# Reading a minibinder's interface with transposase YdaD

The surface this binder covers is a helical patch on transposase YdaD from Actinomycetes, where leucine, valine and phenylalanine side chains lie among charged and polar neighbours. The target sequence may represent just one domain of the protein. The binder has 82 residues and meets the patch with its first two helices.

Target sequence: MDLSFFQSQTAQKLRAEGRAEGREEGREEGRAQARREDVLLLLDHRGVEVSEEERERVAGCRDLGTLDVWFARAVTAASAAEVLAGEVG

Starting binder: QSAKEIAKAFAETAVKLRRRAEEALRKKGYSEEEAYEKASELTERIMGRAGELQIDLMRREGKPEEAKELEELLEEIEKAAQ

The two are predicted to dock like this:
């Protein structure tokens, strides 16, 4: 039996697992970017003032769980400070 | 804030978002019908996801009865907006 064939099947399996893992990471970053944009879009359309510091904080956040909380709050909050308040930092 | 207050805020925000998106699309040259359709699709996507996340947040905060009420209210608002 040709050992290179065996090693090739192992390498193919590892590459497929790597591609699937990379695709999932890309989807998560894409969701995070969309969430950053949606938070700011909602606040802008609602006429809620967002300071430069607050805008940078949203733009720099890489945690999807935190962004999801901010996005949900962005629909109802009276201020950007209220959106960003709490235990996310 | 109660589920009813949150649902009202969702309905008001959805109207504002749709109208602002519609205006922007009309300024880009879309017809009134196309602008309304595209703005409505954008609004439904954004508000639908925000509603799901708000419901999930309420459940994680130990408020499952309010989360269920909000879910029902948002479904009613979506049907009325058809």

Structures and outcomes here are all computed, not measured: each effect comes from comparing predicted interfaces.

At the start, binder helix 1 runs past the target's T76, V75, R46, H45, D44 and L41, while helix 2 lies over the target's F71 and reaches its L42, V75 and D68. Each mutant is made from the best design so far, called the parent, and compared with it. Swaps always refer to binder residues.

## I6L

Binder I6, on helix 1, only grazes the target's T76. Leucine has the same size but branches farther from the backbone. Does that matter here?

Result: The prediction is essentially unchanged, and the parent stays. L6 grazes T76 too. Elsewhere, binder Q54 settles against the target's A72, while binder I46 loses touch with the target's L42. Position 6 seems too peripheral for this difference in shape to count.

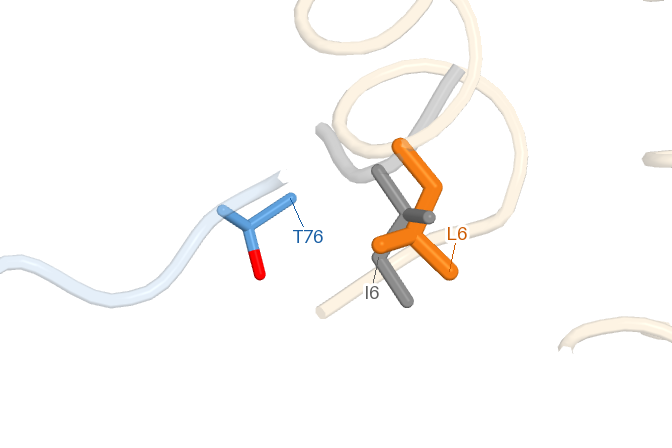
I6L beside the target's T76, with the old side chain in gray, the new one in orange and target residues in blue. The close-ups each come from a single predicted structure, whose polar contacts are dashed; some don't hold up in repeat predictions, and the text doesn't count them.

## A50L/L53G

On helix 2, binder A50 rests against the target's F71, and binder L53 against both F71 and D68. What happens when the first grows and the second loses its side chain?

Result: This is a large predicted loss, and the mutant has no reliable placement on the target. Leucine may crowd F71, while glycine removes packing and tends to weaken a helix. Either swap could be responsible.

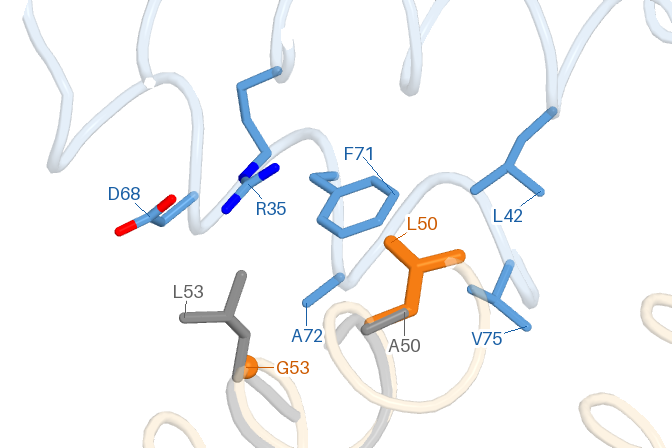
A50L/L53G overlaid on the parent's pose, near the target's D68, F71, A72 and V75.

## A50N/Q54I

Binder A50, against the target's F71, becomes polar asparagine. Binder Q54, which brushes the target's A72, becomes nonpolar isoleucine. How does the interface take this exchange?

Result: Again the predicted loss is large, with no dependable pose. An amide pressed against an aromatic ring may lack hydrogen-bond partners, and position 50 may have little spare room. The swap at 54 could also contribute.

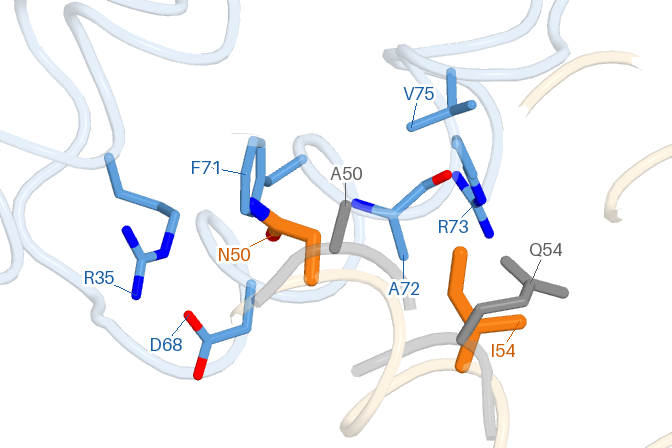
A50N/Q54I superimposed on the parent's pose, with the target's F71, A72, R73 and V75.

## I46F/L53N

Binder I46 lies against the target's L42 and F71, and binder L53 against its D68 and F71. Can an aromatic ring and a small amide take their places?

Result: The mutant shows a predicted loss, and its position on the target is uncertain. Both swaps disturb the residues around F71. A rigid ring may fit poorly where isoleucine sits, but the pair does not isolate that effect.

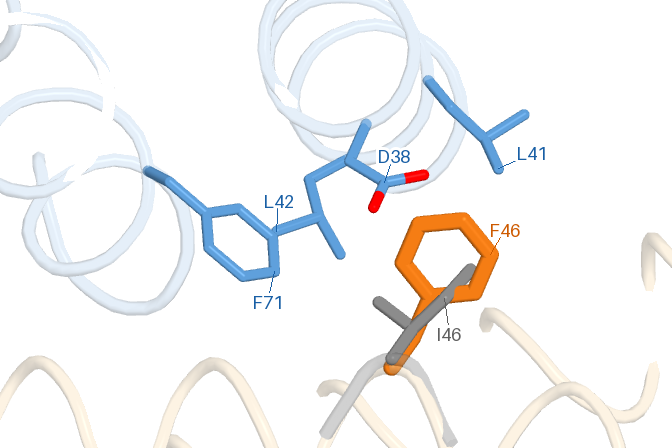
I46F in the parent's pose, among the target's D38, L41, L42 and F71.

## T13D

Binder T13, on helix 1, nestles against the target's R46 and V75 and hydrogen-bonds to the backbone of V75. What does a negative charge do so near that arginine?

Result: This swap alone brings a large predicted loss, and no trustworthy pose emerges. Threonine offers a methyl group for packing and a hydroxyl that can donate a hydrogen bond. Aspartate offers neither, and burying its charge beside V75 probably costs more than R46 can repay.

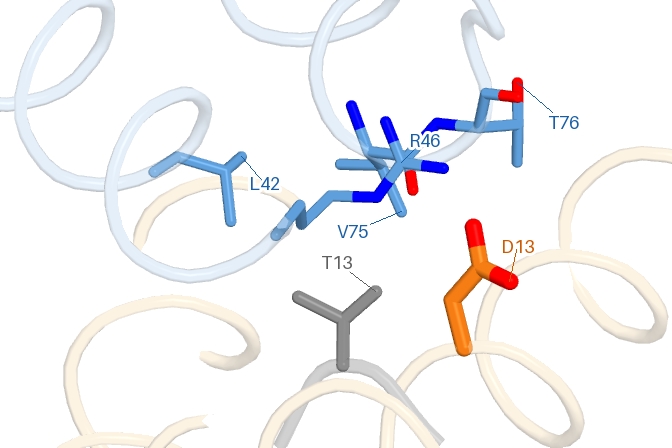
T13D with the target's L42, R46, V75 and T76.

## R20W/L53Y

Binder R20 forms a salt bridge with the target's D44 and leans on its H45. Binder L53 touches the target's D68 and F71. How do aromatic side chains fare next to these target rings?

Result: A loss is predicted, without a well-defined pose. Tryptophan cannot make the salt bridge, and tyrosine may be too bulky at 53. Rings need suitable space and orientation to stack, which these positions may not provide.

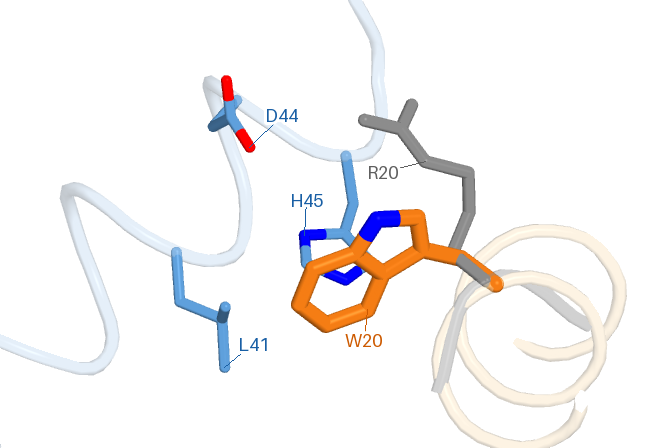
R20W laid over the parent's pose, beside the target's L41, D44 and H45.

## K16E/L53S

Binder K16 makes only glancing contact with the target's H45, whereas binder L53 sits against its D68 and F71. What follows from reversing the charge of one and shrinking the other?

Result: The prediction holds about level, so the parent is kept. E16 skims the target's R46, and S53 only lightly touches its R35, D68 and F71. Leucine is apparently dispensable at 53 in this combination, although the two swaps could be offsetting each other.

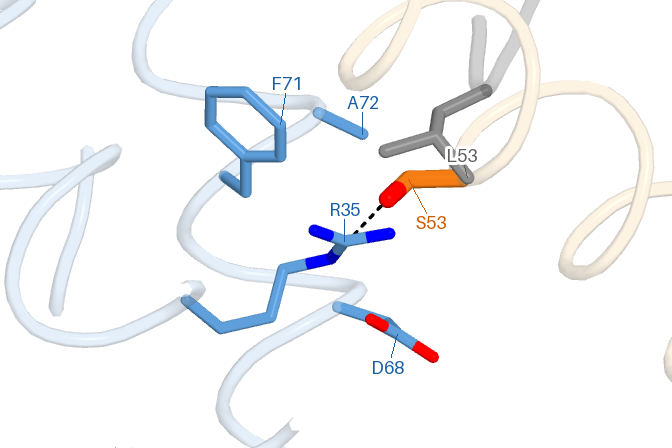
L53S near the target's R35, D68, F71 and A72.

## T13W

Binder T13 packs against the target's R46 and V75, with a hydrogen bond to the V75 backbone. What if it becomes tryptophan, which is uncharged and much larger?

Result: Tryptophan gives a predicted loss and leaves the pose unresolved. Taken with T13D, this suggests a snug site suited to threonine's small size and hydroxyl group.

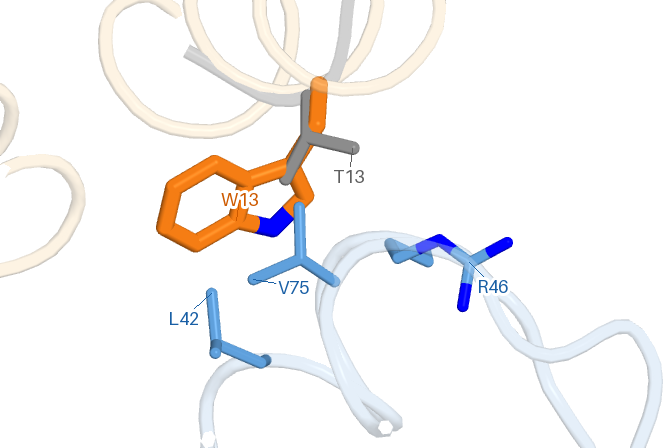
T13W placed in the parent's pose, with the target's L42, R46 and V75.

## A9F/R20D

Binder A9 sits against the target's T76. Farther along helix 1, binder R20 pairs with the target's D44 and touches its H45. What do added bulk at 9 and an acid at 20 bring?

Result: Together they produce a predicted loss, with no reliable docking. Aspartate would put a negative charge near D44, and phenylalanine may be too large beside T76. Their separate effects are unknown.

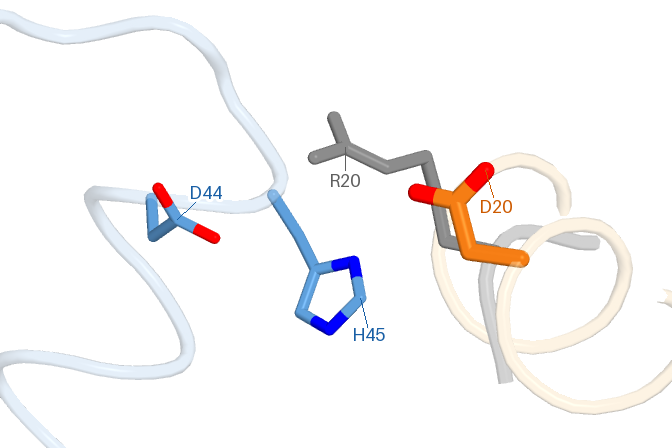
R20D beside the target's D44 and H45.

## R45Y/L53Y

Binder R45 just reaches the target's D38, and binder L53 contacts its D68 and F71. How does helix 2 respond to tyrosine at both positions?

Result: The outcome is a predicted loss, and the mutant cannot be placed with confidence. Both mutants carrying Y53 fall behind, which hints at crowding, but each has a second swap. Here, removing a positive charge near D38 may also matter.

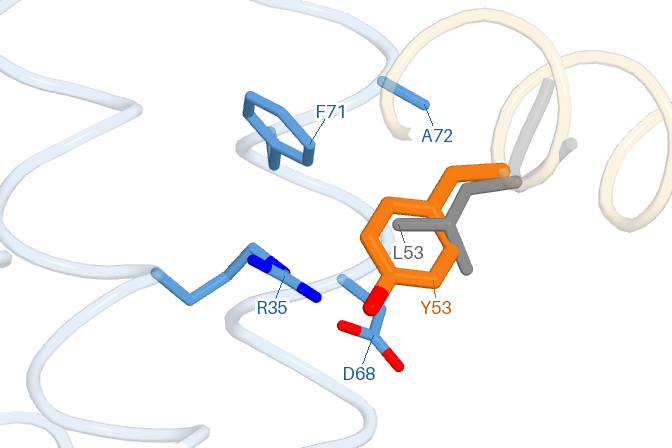
L53Y overlaid on the parent's pose, near the target's R35, D68, F71 and A72.

## Q54G

Binder Q54 has only a faint contact with the target's A72. Does removing its side chain make a difference?

Result: It does, with a predicted loss and no settled pose. So light a contact does not explain the outcome. One possibility is that glycine loosens helix 2 just beside the residues that face the target's F71.

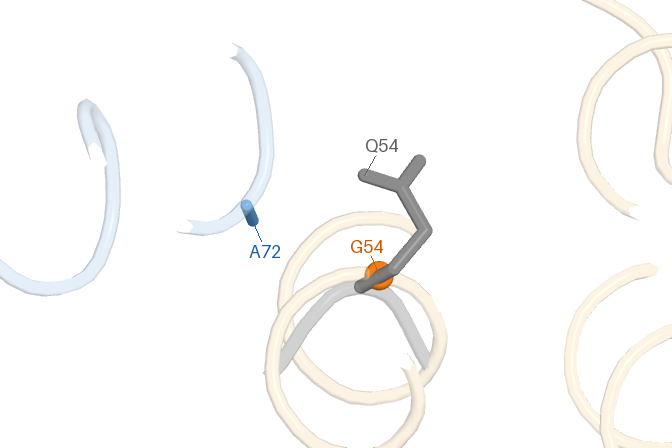
Q54G set onto the parent's pose, next to the target's A72.

## L53I/L57I

Binder L53 touches the target's D68 and F71, while binder L57, one turn on, has no consistent target contact. What changes if both become isoleucine?

Result: The pair delivers a large predicted gain and becomes the new parent. I53 keeps the contacts with D68 and F71, and I57 now packs against the target's V69. Branching nearer the backbone may fit this surface better and extend the nonpolar patch. The V69 contact is an appealing explanation, but neither swap is tested alone.

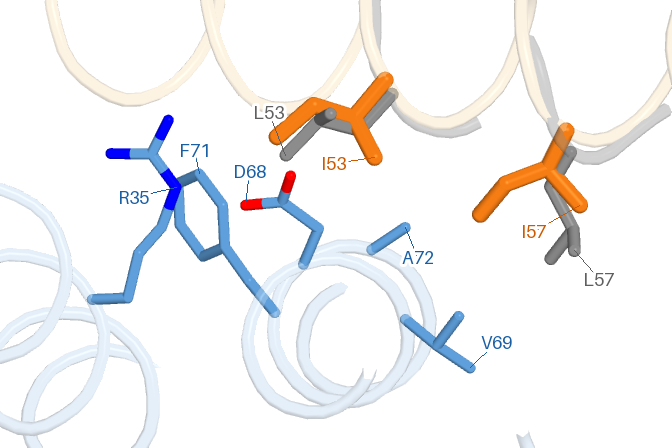
L53I/L57I with the target's R35, D68, V69, F71 and A72.

## R20K

In the new parent, binder R20 rests on the target's H45 and no longer shows the salt bridge to its D44. How does lysine, another positive residue, compare?

Result: Lysine earns a predicted gain, and R20K joins L53I/L57I in the parent. K20 also rests on H45, so the contacts do not explain the improvement. A slender, flexible, positive side chain may suit this spot, which would fit the losses of the mutants carrying tryptophan or aspartate here.

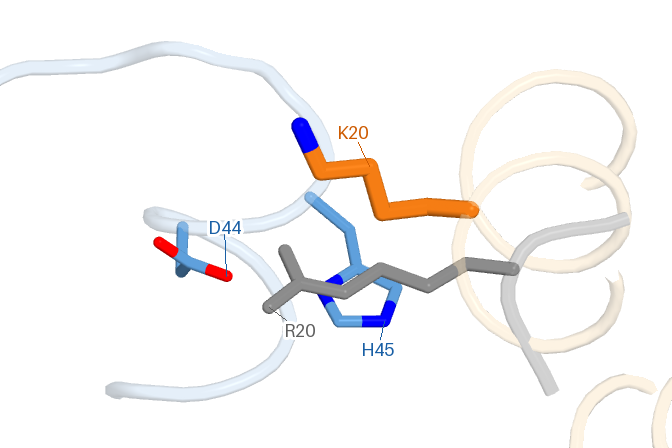
R20K next to the target's D44 and H45.

## A24K/R49N

Binder A24, on helix 1, makes no lasting contact with the target. Binder R49 touches the target's F71 and R35, bringing two positive charges close together. What comes of adding a charge at 24 and removing one at 49?

Result: A gain is predicted, and both swaps are carried forward. K24 forms a salt bridge with the target's D44 and packs against its H45. N49 keeps the F71 contact without the like-charge pairing. Elsewhere, binder K16 now lies against the target's R46 and hydrogen-bonds to its backbone, while binder L17 loses the target's L41. Better charge matching is the likely reason, though the credit cannot be divided.

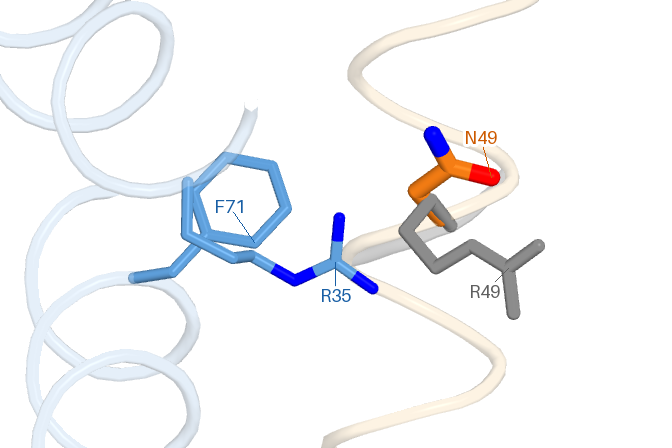
R49N beside the target's R35 and F71.

## I46W/A50F

Binder I46 now touches the target's D38, L41, L42 and F71, and binder A50 still rests on F71. What do larger aromatic side chains do in the middle of the interface?

Result: They cause a large predicted loss and shift the pose, so the parent stays. W46 keeps the old contacts and adds the target's H45, but F50 meets the target's A72 and V75 instead of F71.

Helix 1 changes partners too. Binder F10 and A14 pick up the target's F6, and binder L17 picks up its L42. Meanwhile binder A9, F10 and T13 lose their packing on the target's T76, V75 and R46, respectively. The added bulk probably levers the binder out of its close fit, and the new contacts do not make up for it.

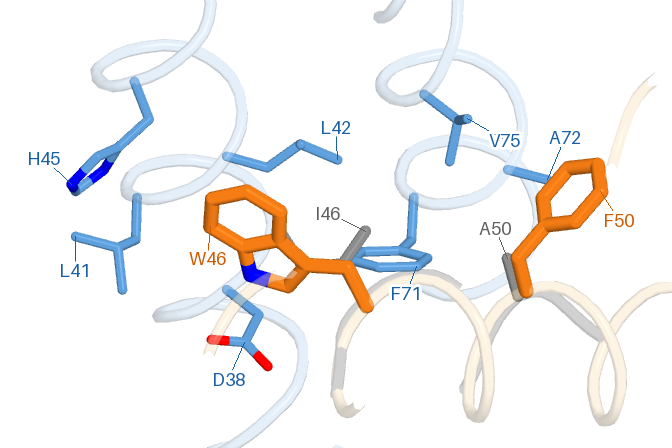
I46W/A50F with the parent laid onto the mutant's pose, among the target's L41, L42, H45, F71, A72 and V75.

## I6L/P64E

Neither binder I6 nor binder P64, on helix 3, is in regular contact with the target in this parent. Do leucine and glutamate at these positions affect the interface?

Result: The prediction barely moves, and neither swap is kept. L6 and E64 also make no persistent target contact, which probably explains the lack of effect.

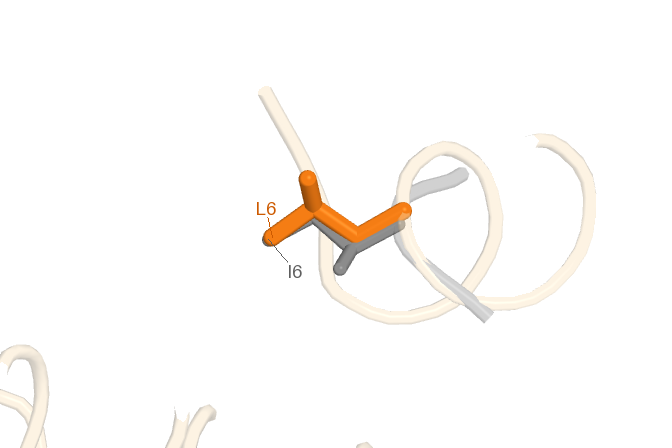
I6L, with no target residue near enough to be drawn.

## What this target wants from a binder

The best design carries R20K/A24K/R49N/L53I/L57I. Its interface is modelled with confidence and represents a large predicted gain over the start.

Final binder: QSAKEIAKAFAETAVKLRRKAEEKLRKKGYSEEEAYEKASELTERIMGNAGEIQIDIMRREGKPEEAKELEELLEEIEKAAQ

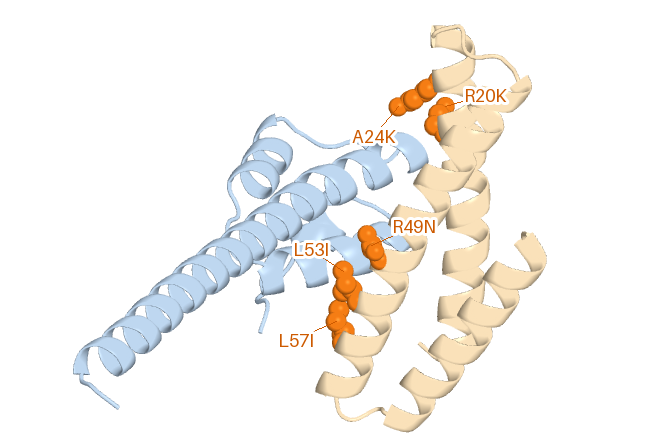
The whole final complex, with the target in pale blue, the binder in pale orange and side chains that differ from the start as orange spheres.

On helix 2, the predictions favor a compact, mostly nonpolar face around the target's F71. Binder I46 and A50 form its centre, with M47 against the target's V75. Isoleucines at 53 and 57, favored as a pair, extend it across the target's D68 and V69.

On helix 1, they favor keeping the small, hydrogen-bonding T13 against the target's V75 and R46. Binder A9, F10 and L17 supply neighbouring packing on the target's T76, V75 and H45, respectively.

At the edges, the favored pattern is matched charge: lysines at binder positions 20 and 24 by the target's H45 and D44, and neutral asparagine at 49 in place of an arginine near the target's R35. Binder R45 also forms a salt bridge with the target's D38 in the final model.

The predictions argue against aspartate or tryptophan at 13 and glycine at 54. Larger residues at 46 and 50, tyrosine at 53, and aspartate or tryptophan at 20 also look unfavorable, though each is seen only alongside another swap. Overall, the modelled interface favors close fit and complementary charge over added bulk.